Fitting a helical minibinder to a RelE/ParE family toxin

How do you cover a greasy patch that has charges around its rim? That is the problem posed by this site on a type II toxin-antitoxin RelE/ParE family toxin from Parabacteroides, where leucines, isoleucines and aromatic rings lie among arginines and acidic side chains. Our binder is a 71-residue miniprotein that meets it with two helices. All structures and outcomes here are computed predictions, untested by experiment.

The target: MNLIWHPLALDDLAQIIGYCRHNFGMQTAKRVRTKYRSDINLLKTQPYLGFVEPLLKDVGSLEYHSLIIDCTKVIYTIHPEYVYIHILWNCRRQPERLCSEIENRTFVSL

The starting binder: NNDDDIEIIEWFLENARSSAAQLRALRRRVREAEGDPRLRAELEREFERLERNYREMLRRLFRLLRRLERQ

Structure prediction before any mutation:
Amino acid sequence: MNLIWHPLALDDLAQIIGYCRHNFGMQTAKRVRTKYRSDINLLKTQPYLGFVEPLLKDVGSLEYHSLIIDCTKVIYTIHPEYVYIHILWNCRRQPERLCSEIENRTFVSL
Amino acid sequence: NNDDDIEIIEWFLENARSSAAQLRALRRRVREAEGDPRLRAELEREFERLERNYREMLRRLFRLLRRLERQ
């Protein structure tokens, strides 16, 4: 399966890597980047690796999945021929806010 | 910094390539669904959504590349 990213999800990834570089240095940032690339790329062949996200159960008509990497939820949906990555969500944020963040992103293209 | 920027650009390029491939596949499926108007309409909506996503992806990629040129 192809992976297709919402443009803001790539911005989320860049912010995570930048935060690690600024606060913990280049070696930590490189390790984090390598781990995220490896784990997210598993979704190409194992799209059900994440769990169905219970906080998004009633959001729209899509079934959102969550893959946890360190302190990040990778929120994605499974389509017949591709996986769509919506957001990389910091688990330390209030979990109730994830719903509104997803809704704000799903209307970008309209 | 340069290594981090190059890696992020590579992520954007890979996603642009995957998006273009999926758009080509969807365009073919729309043509093949001529006998099923409901399916064709669903595929056309999916194509439009991914096309807007692809254009926004490219816009952000070009902005990133321009910033690197000015360094």
């Amino acid at each position: 399966m192809n992976l297709i990213w919402h443009p803001l999800a790539l911005d989320d990834l860049a912010q995570i890597i930048g935060y690690c570089r600024h606060n913990f240095g280049m070696q930590t940032a490189k390790r984090v980047r390598t781990k995220y690339r490896s784990d997210i790329n598993l979704l190409k062949t194992q799209p059900y690796l994440g769990f169905v996200e219970p906080l998004l159960k009633d959001v729209g008509s899509l079934e959102y999945h969550s893959l946890i990497i360190d302190c990040t939820k990778v929120i994605y949906t499974i389509h017949p021929e591709y996986v769509y990555i919506h957001i990389l969500w910091n688990c330390r944020r209030q979990p109730e806010r994830l719903c509104s963040e997803i809704e704000n992103r799903t209307f970008v293209s309209l | 910094n340069n290594d981090d920027d190059i890696e992020i650009i590579e992520w954007f390029l890979e996603n642009a390539r995957s998006s273009a491939a999926q758009l080509r596949a969807l365009r073919r499926r729309v043509r093949e669904a001529e006998g099923d108007p409901r399916l064709r309409a669903e595929l056309e909506r999916e194509f439009e959504r991914l096309e807007r996503n692809y254009r926004e992806m490219l816009r952000r990629l070009f902005r990133l590349l321009r910033r690197l040129e000015r360094q």

Every mutation is in the binder. Each trial is compared with the working design, the best so far, and only improvements are carried forward.

1. Are p.Phe12Leu, p.Gln22Met, p.Arg52Glu and p.Glu56Arg together likely to hurt the interaction? Phe12 touches target Leu10, Gln22 hydrogen-bonds to target Glu81, Arg52 grazes the target's tail, and Glu56 meets target Pro7. Yes, predicted binding drops. Met22 loses the hydrogen bond while Glu52 reaches target Leu110, but this trial cannot single out a cause.

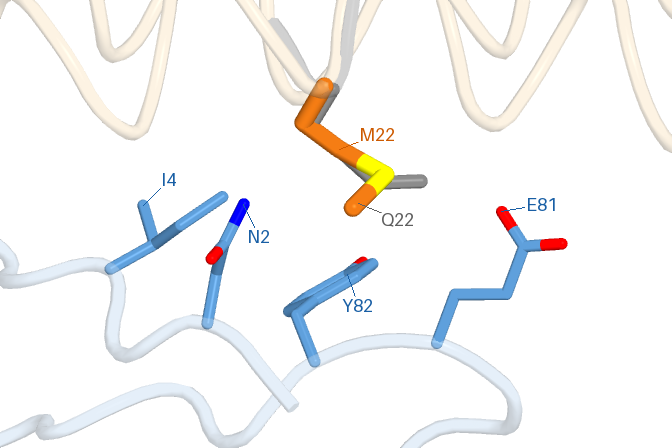
The p.Gln22Met site with target Ile4, Glu81 and Tyr82, with the old side chain in gray, the new in orange and target residues in blue. Each close-up shows one of several predicted models, with close polar atoms joined by dashes; the description keeps to bonds found in a majority of the models.

2. Glu14 forms a salt bridge with target Lys44. Would p.Glu14Arg bind more weakly or more strongly? Probably neither, the prediction says. Arg14 sits near the like charge of target Arg37, yet the reversal is tolerated, suggesting that the original bridge contributes little.

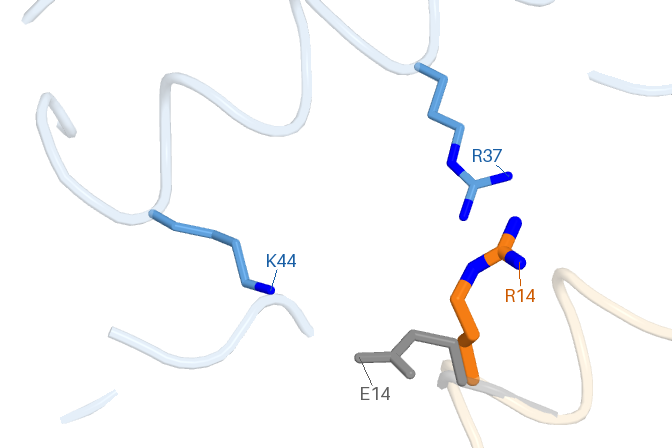
The p.Glu14Arg site with target Arg37 and Lys44.

3. Ala25 just brushes target Glu81. What is the outcome of p.Ala25Gly? No meaningful shift is predicted. Glycine makes no lasting target contact, and the methyl group presumably offered little to lose.

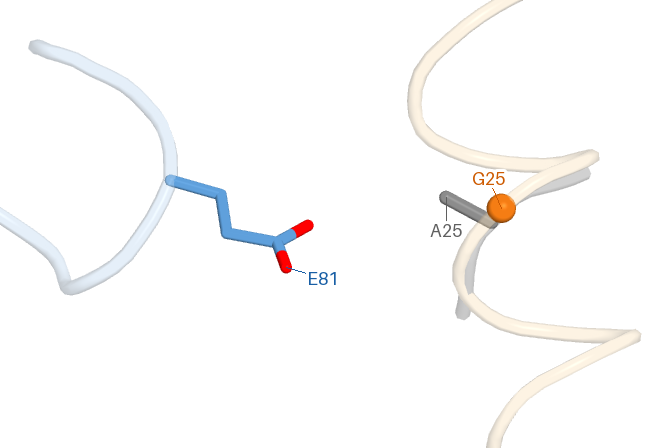
The p.Ala25Gly site with target Glu81.

4. Arg60 rests against target Pro7 and pairs with target Asp11. True or false: p.Arg60Tyr costs some binding. False; predicted binding is retained. The ring lies against target Pro7 and Leu8, and new contacts with the target's tail appear elsewhere, perhaps offsetting the lost salt bridge.

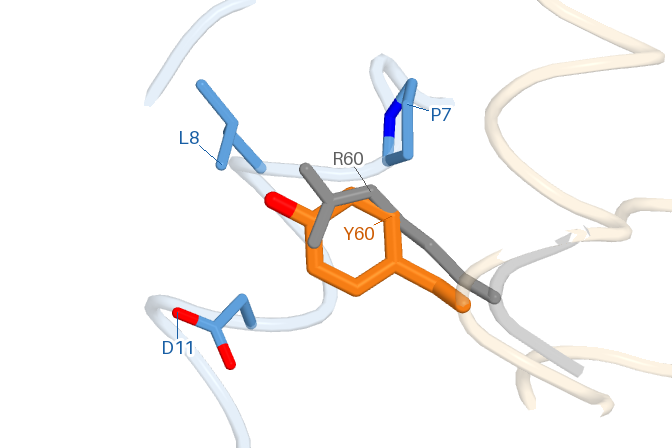
The p.Arg60Tyr site with target Pro7, Leu8 and Asp11.

5. Is it true that p.Asn15Leu, p.Ala21Thr, p.Arg52Leu and p.Arg60His together impair recognition? Asn15 hydrogen-bonds to the backbone of target Trp5, Arg60 pairs with target Asp11, and the other two are marginal. Not true; modelled recognition stays steady. Leu15 still touches Trp5 without the hydrogen bond, while His60 hydrogen-bonds to Asp11. Losses and gains may be cancelling.

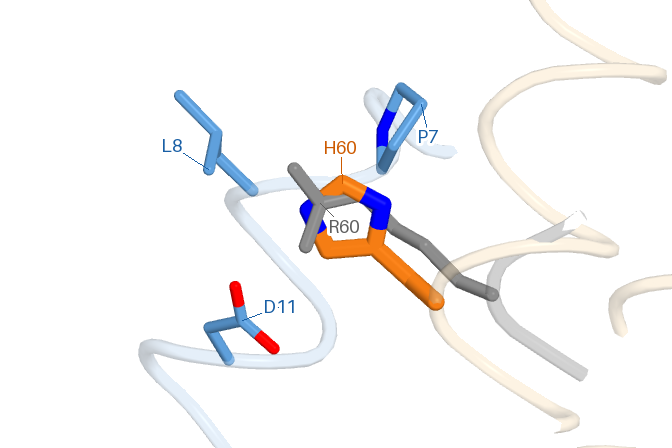
The p.Arg60His site with target Pro7, Leu8 and Asp11.

6. Glu56 leans on target Pro7. Can we order p.Glu56Ser without worrying about lost binding? Yes, binding is expected to hold. Serine hardly reaches the proline, so glutamate's contact there seems dispensable.

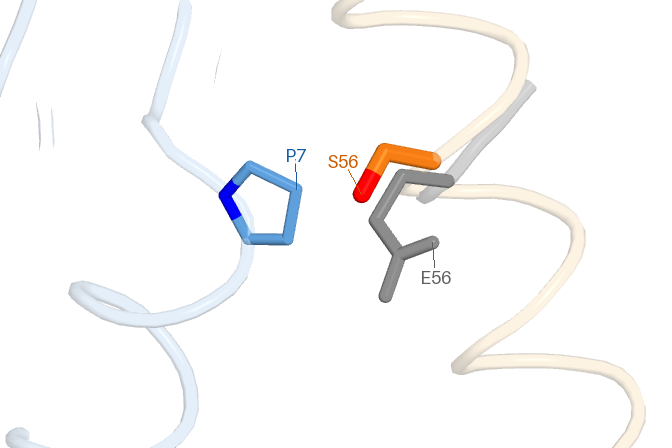
The p.Glu56Ser site with target Pro7.

7. Would p.Ala21Asn, p.Arg29Gln, p.Glu46Lys and p.Arg52His together harm the interaction? Glu46 hydrogen-bonds to target Tyr82, while the others only skim the target. Yes, the prediction is worse. Lys46 touches Tyr82 without that bond, and binder Leu50 loses contact with the ring. A loosened hold on the tyrosine is plausible, though no mutation is isolated.

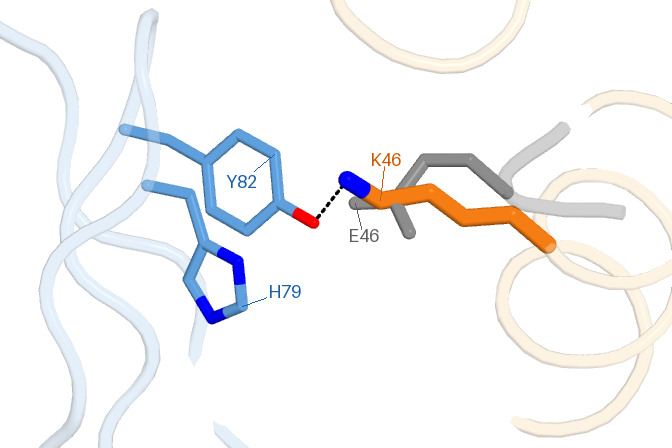
The p.Glu46Lys site with target His79 and Tyr82.

8. Arg49 makes glancing contact with target Ser109. Is p.Arg49Phe weaker or stronger? The two are predicted to be roughly equal. Phenylalanine settles against target Tyr84 and Leu110, a sensible hydrophobic match, and the contacts do not explain why it gains nothing.

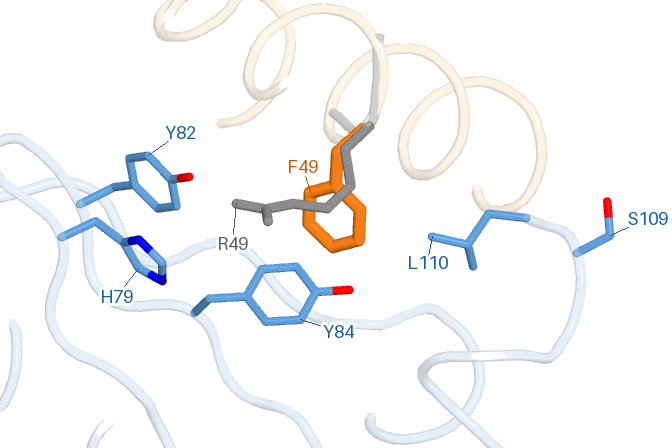
The p.Arg49Phe site with target Tyr82, Tyr84, Ser109 and Leu110.

9. Glu7, in the first helix, lies against target Arg33. What does p.Glu7Asn do to binding? It brings a predicted improvement and joins the working design. Asn7 contacts target Ile17, while binder Asp3 reaches target Met26 and binder Trp11 reaches Arg33. A shorter, neutral side chain may let this end of the helix sit more snugly beside the hydrophobic residues.

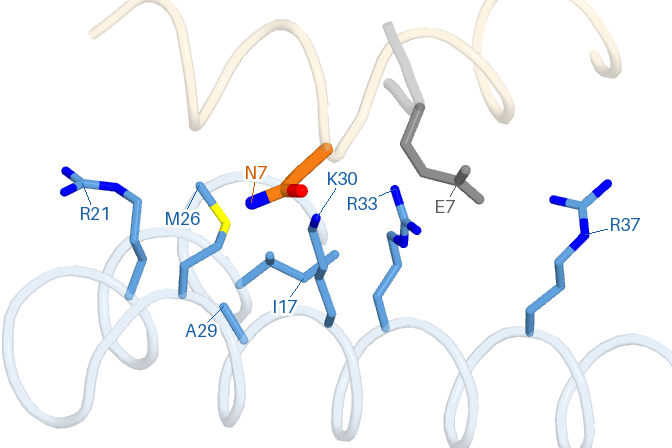
The p.Glu7Asn site with target Ile17, Met26, Arg33 and Arg37.

10. True or false: p.Ser19Val, p.Asn53Ser, p.Glu56Arg and p.Arg60Val together cost binding. Ser19 grazes target Ile4, Asn53 hydrogen-bonds to target Tyr84 and the Trp5 backbone, Glu56 meets target Pro7, and Arg60 pairs with target Asp11. True, and the predicted loss is large. No reliable binding arrangement emerges, so there are no new contacts to read. Altering several neighbouring contacts on the second helix at once may be too much.

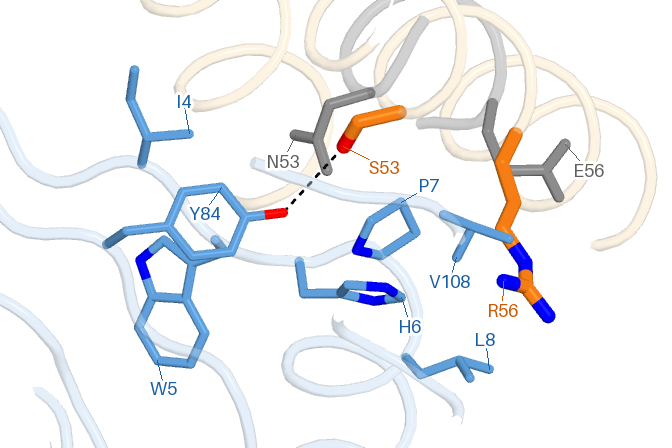
The p.Asn53Ser and p.Glu56Arg sites with target Trp5, Pro7 and Tyr84.

11. Asp4 forms a salt bridge with target Arg21. Is it true that p.Asp4Glu impairs recognition? True; modelled recognition suffers. The bridge survives, but binder Asp3, Asn7 and Ile8 lose contact with target Met26, Ile17 and Leu13, respectively. The extra methylene probably nudges the helix out of its seat.

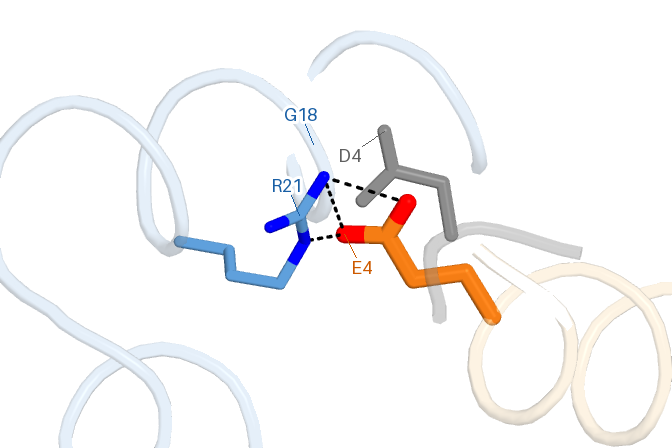
The p.Asp4Glu site with target Gly18 and Arg21.

12. Gln22 touches target Ile4 and Tyr82 and now hydrogen-bonds to target Asn2 and Glu81. Can we safely order p.Gln22Met alone? No, predicted binding falls. Methionine keeps the packing but cannot replace the amide's hydrogen bonds, and other first-helix contacts slip too. This partly polar spot appears to need more than a greasy side chain.

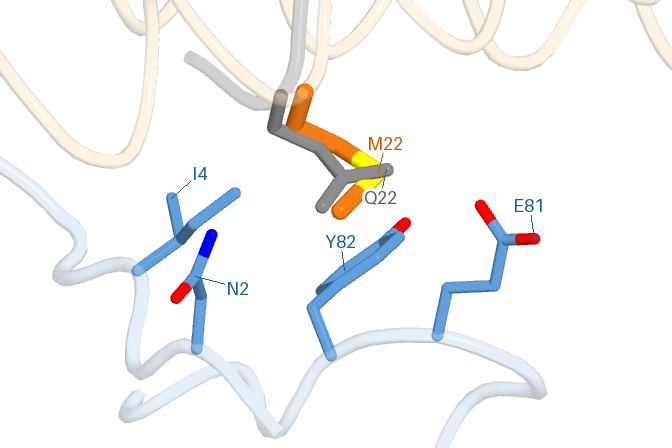
The p.Gln22Met site with target Asn2, Ile4, Glu81 and Tyr82.

13. Are p.Ala25Arg, p.Asn53Met, p.Glu56Val and p.Met57Thr together likely to hurt? Asn53 hydrogen-bonds to target Trp5 and Tyr84, Glu56 meets target Pro7, and Ala25 and Met57 make only faint contact. No, they are predicted to help, and all four enter the working design. Met53 and Val56 both contact target Pro7 and Leu110, with Met53 also touching target His6, while Arg25 and Thr57 stay peripheral. Hydrophobic packing may outweigh the lost hydrogen bonds, but the credit belongs to the group.

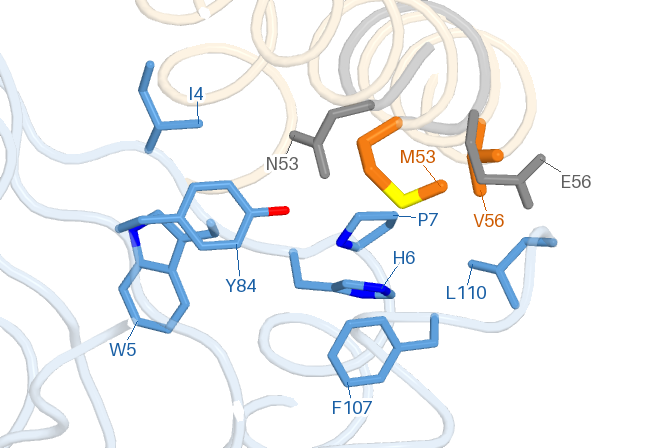
The p.Asn53Met and p.Glu56Val sites with target His6, Pro7, Tyr84 and Leu110.

14. Arg49 now has no persistent target contact. Would p.Arg49Phe weaken or strengthen this working design? Most likely neither, by prediction. The ring finds target Tyr84, Thr106 and Phe107, but binder Met53 and Val56 lose target Leu110. It seems to trade one set of tail contacts for another.

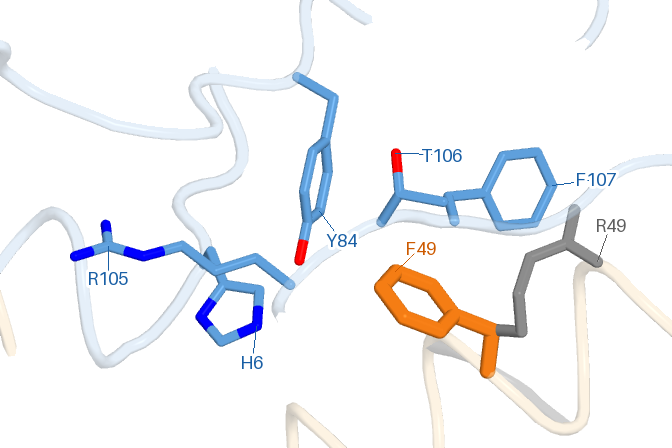
The p.Arg49Phe site with target Tyr84, Thr106 and Phe107.

15. Asn1, at the binder's tip, touches target Arg21. What comes of p.Asn1Ser? Computed binding shows no real shift. Serine hydrogen-bonds to the same arginine, so either small polar residue appears to serve.

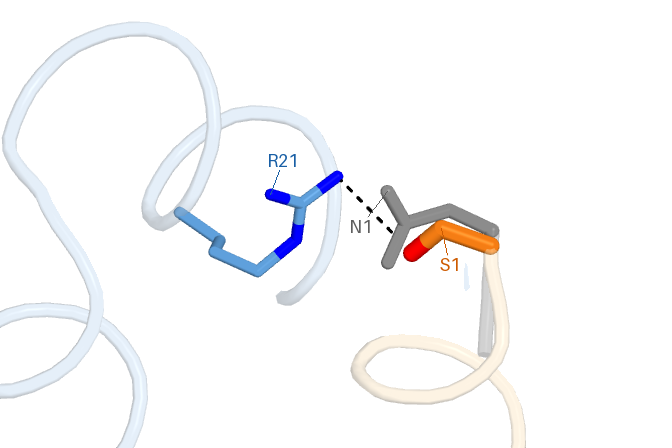
The p.Asn1Ser site with target Arg21.

16. Phe12 sits against target Leu10. True or false: p.Phe12Leu alone costs binding. True, in the prediction. Leucine still touches Leu10, but binder Asp4 loses its salt bridge with target Arg21, and new contacts elsewhere do not compensate. The larger ring may help hold the first helix in position.

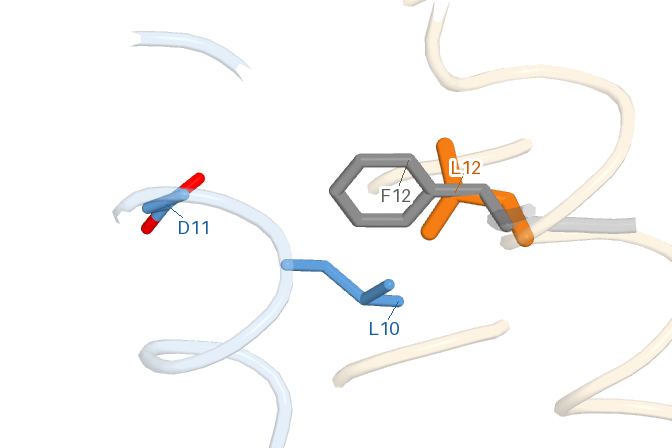
The p.Phe12Leu site with target Leu10 and Asp11.

17. Arg60 still pairs with target Asp11. Is it true that p.Arg60Trp impairs recognition? True; predicted recognition declines. Tryptophan contacts target Leu8 and Asp11 without a salt bridge, and distant binder Asp3 and Asn7 lose contacts. Since tyrosine was tolerated in the starting design, lost charge alone is an incomplete explanation; the bulkier ring or the changed neighbours may matter.

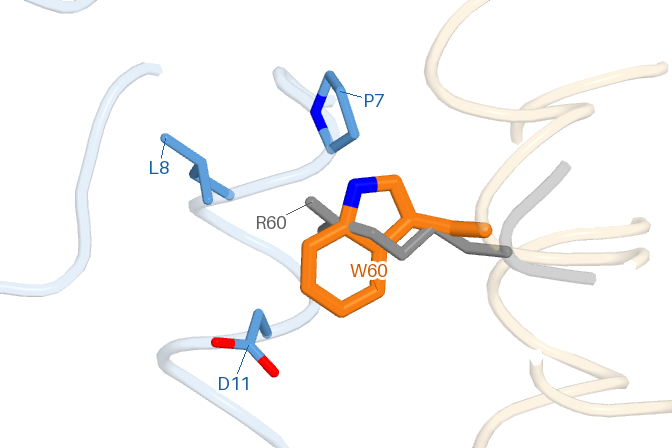
The p.Arg60Trp site with target Pro7, Leu8 and Asp11.

The best design overall comes from trial 13 and carries p.Glu7Asn, p.Ala25Arg, p.Asn53Met, p.Glu56Val and p.Met57Thr. Its interface is confidently modelled, and its predicted binding is far better than that of the starting binder.

The final sequence: NNDDDINIIEWFLENARSSAAQLRRLRRRVREAEGDPRLRAELEREFERLERMYRVTLRRLFRLLRRLERQ

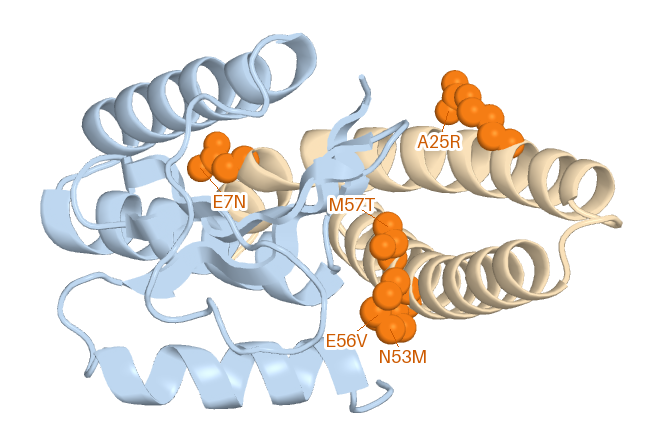
The whole final complex, with the target in pale blue, the binder in pale orange and side chains that differ from the start as orange spheres.

So what does this target want? Along the binder's first helix, the predictions favor a close-fitting hydrophobic core: Ile8 against target Leu13 and Ala14, Phe12 against target Leu10, and Trp11 spanning target Trp5, Leu10, Leu13 and Ile17, although Ile8 and Trp11 are never varied. Around that core they favor a short acid at position 4 for target Arg21, neutral Asn7 beside target Ile17, and the amide of Gln22 for target Glu81.

On the second helix, they favor keeping Glu46 and Leu50 against target Tyr82 and placing hydrophobic residues at 53 and 56 over target Pro7 and Leu110, with the caveat that this evidence comes from grouped mutations. Arg60 suits target Asp11, though it is not the only residue tolerated there. Binder positions 1, 14, 25 and 49 look forgiving.

The predictions argue against lengthening Asp4, shrinking Phe12 to leucine, swapping Gln22 for methionine or putting tryptophan at 60. Even a mutation that keeps its own contact can disturb others along the helix, so judge it by the whole modelled interface.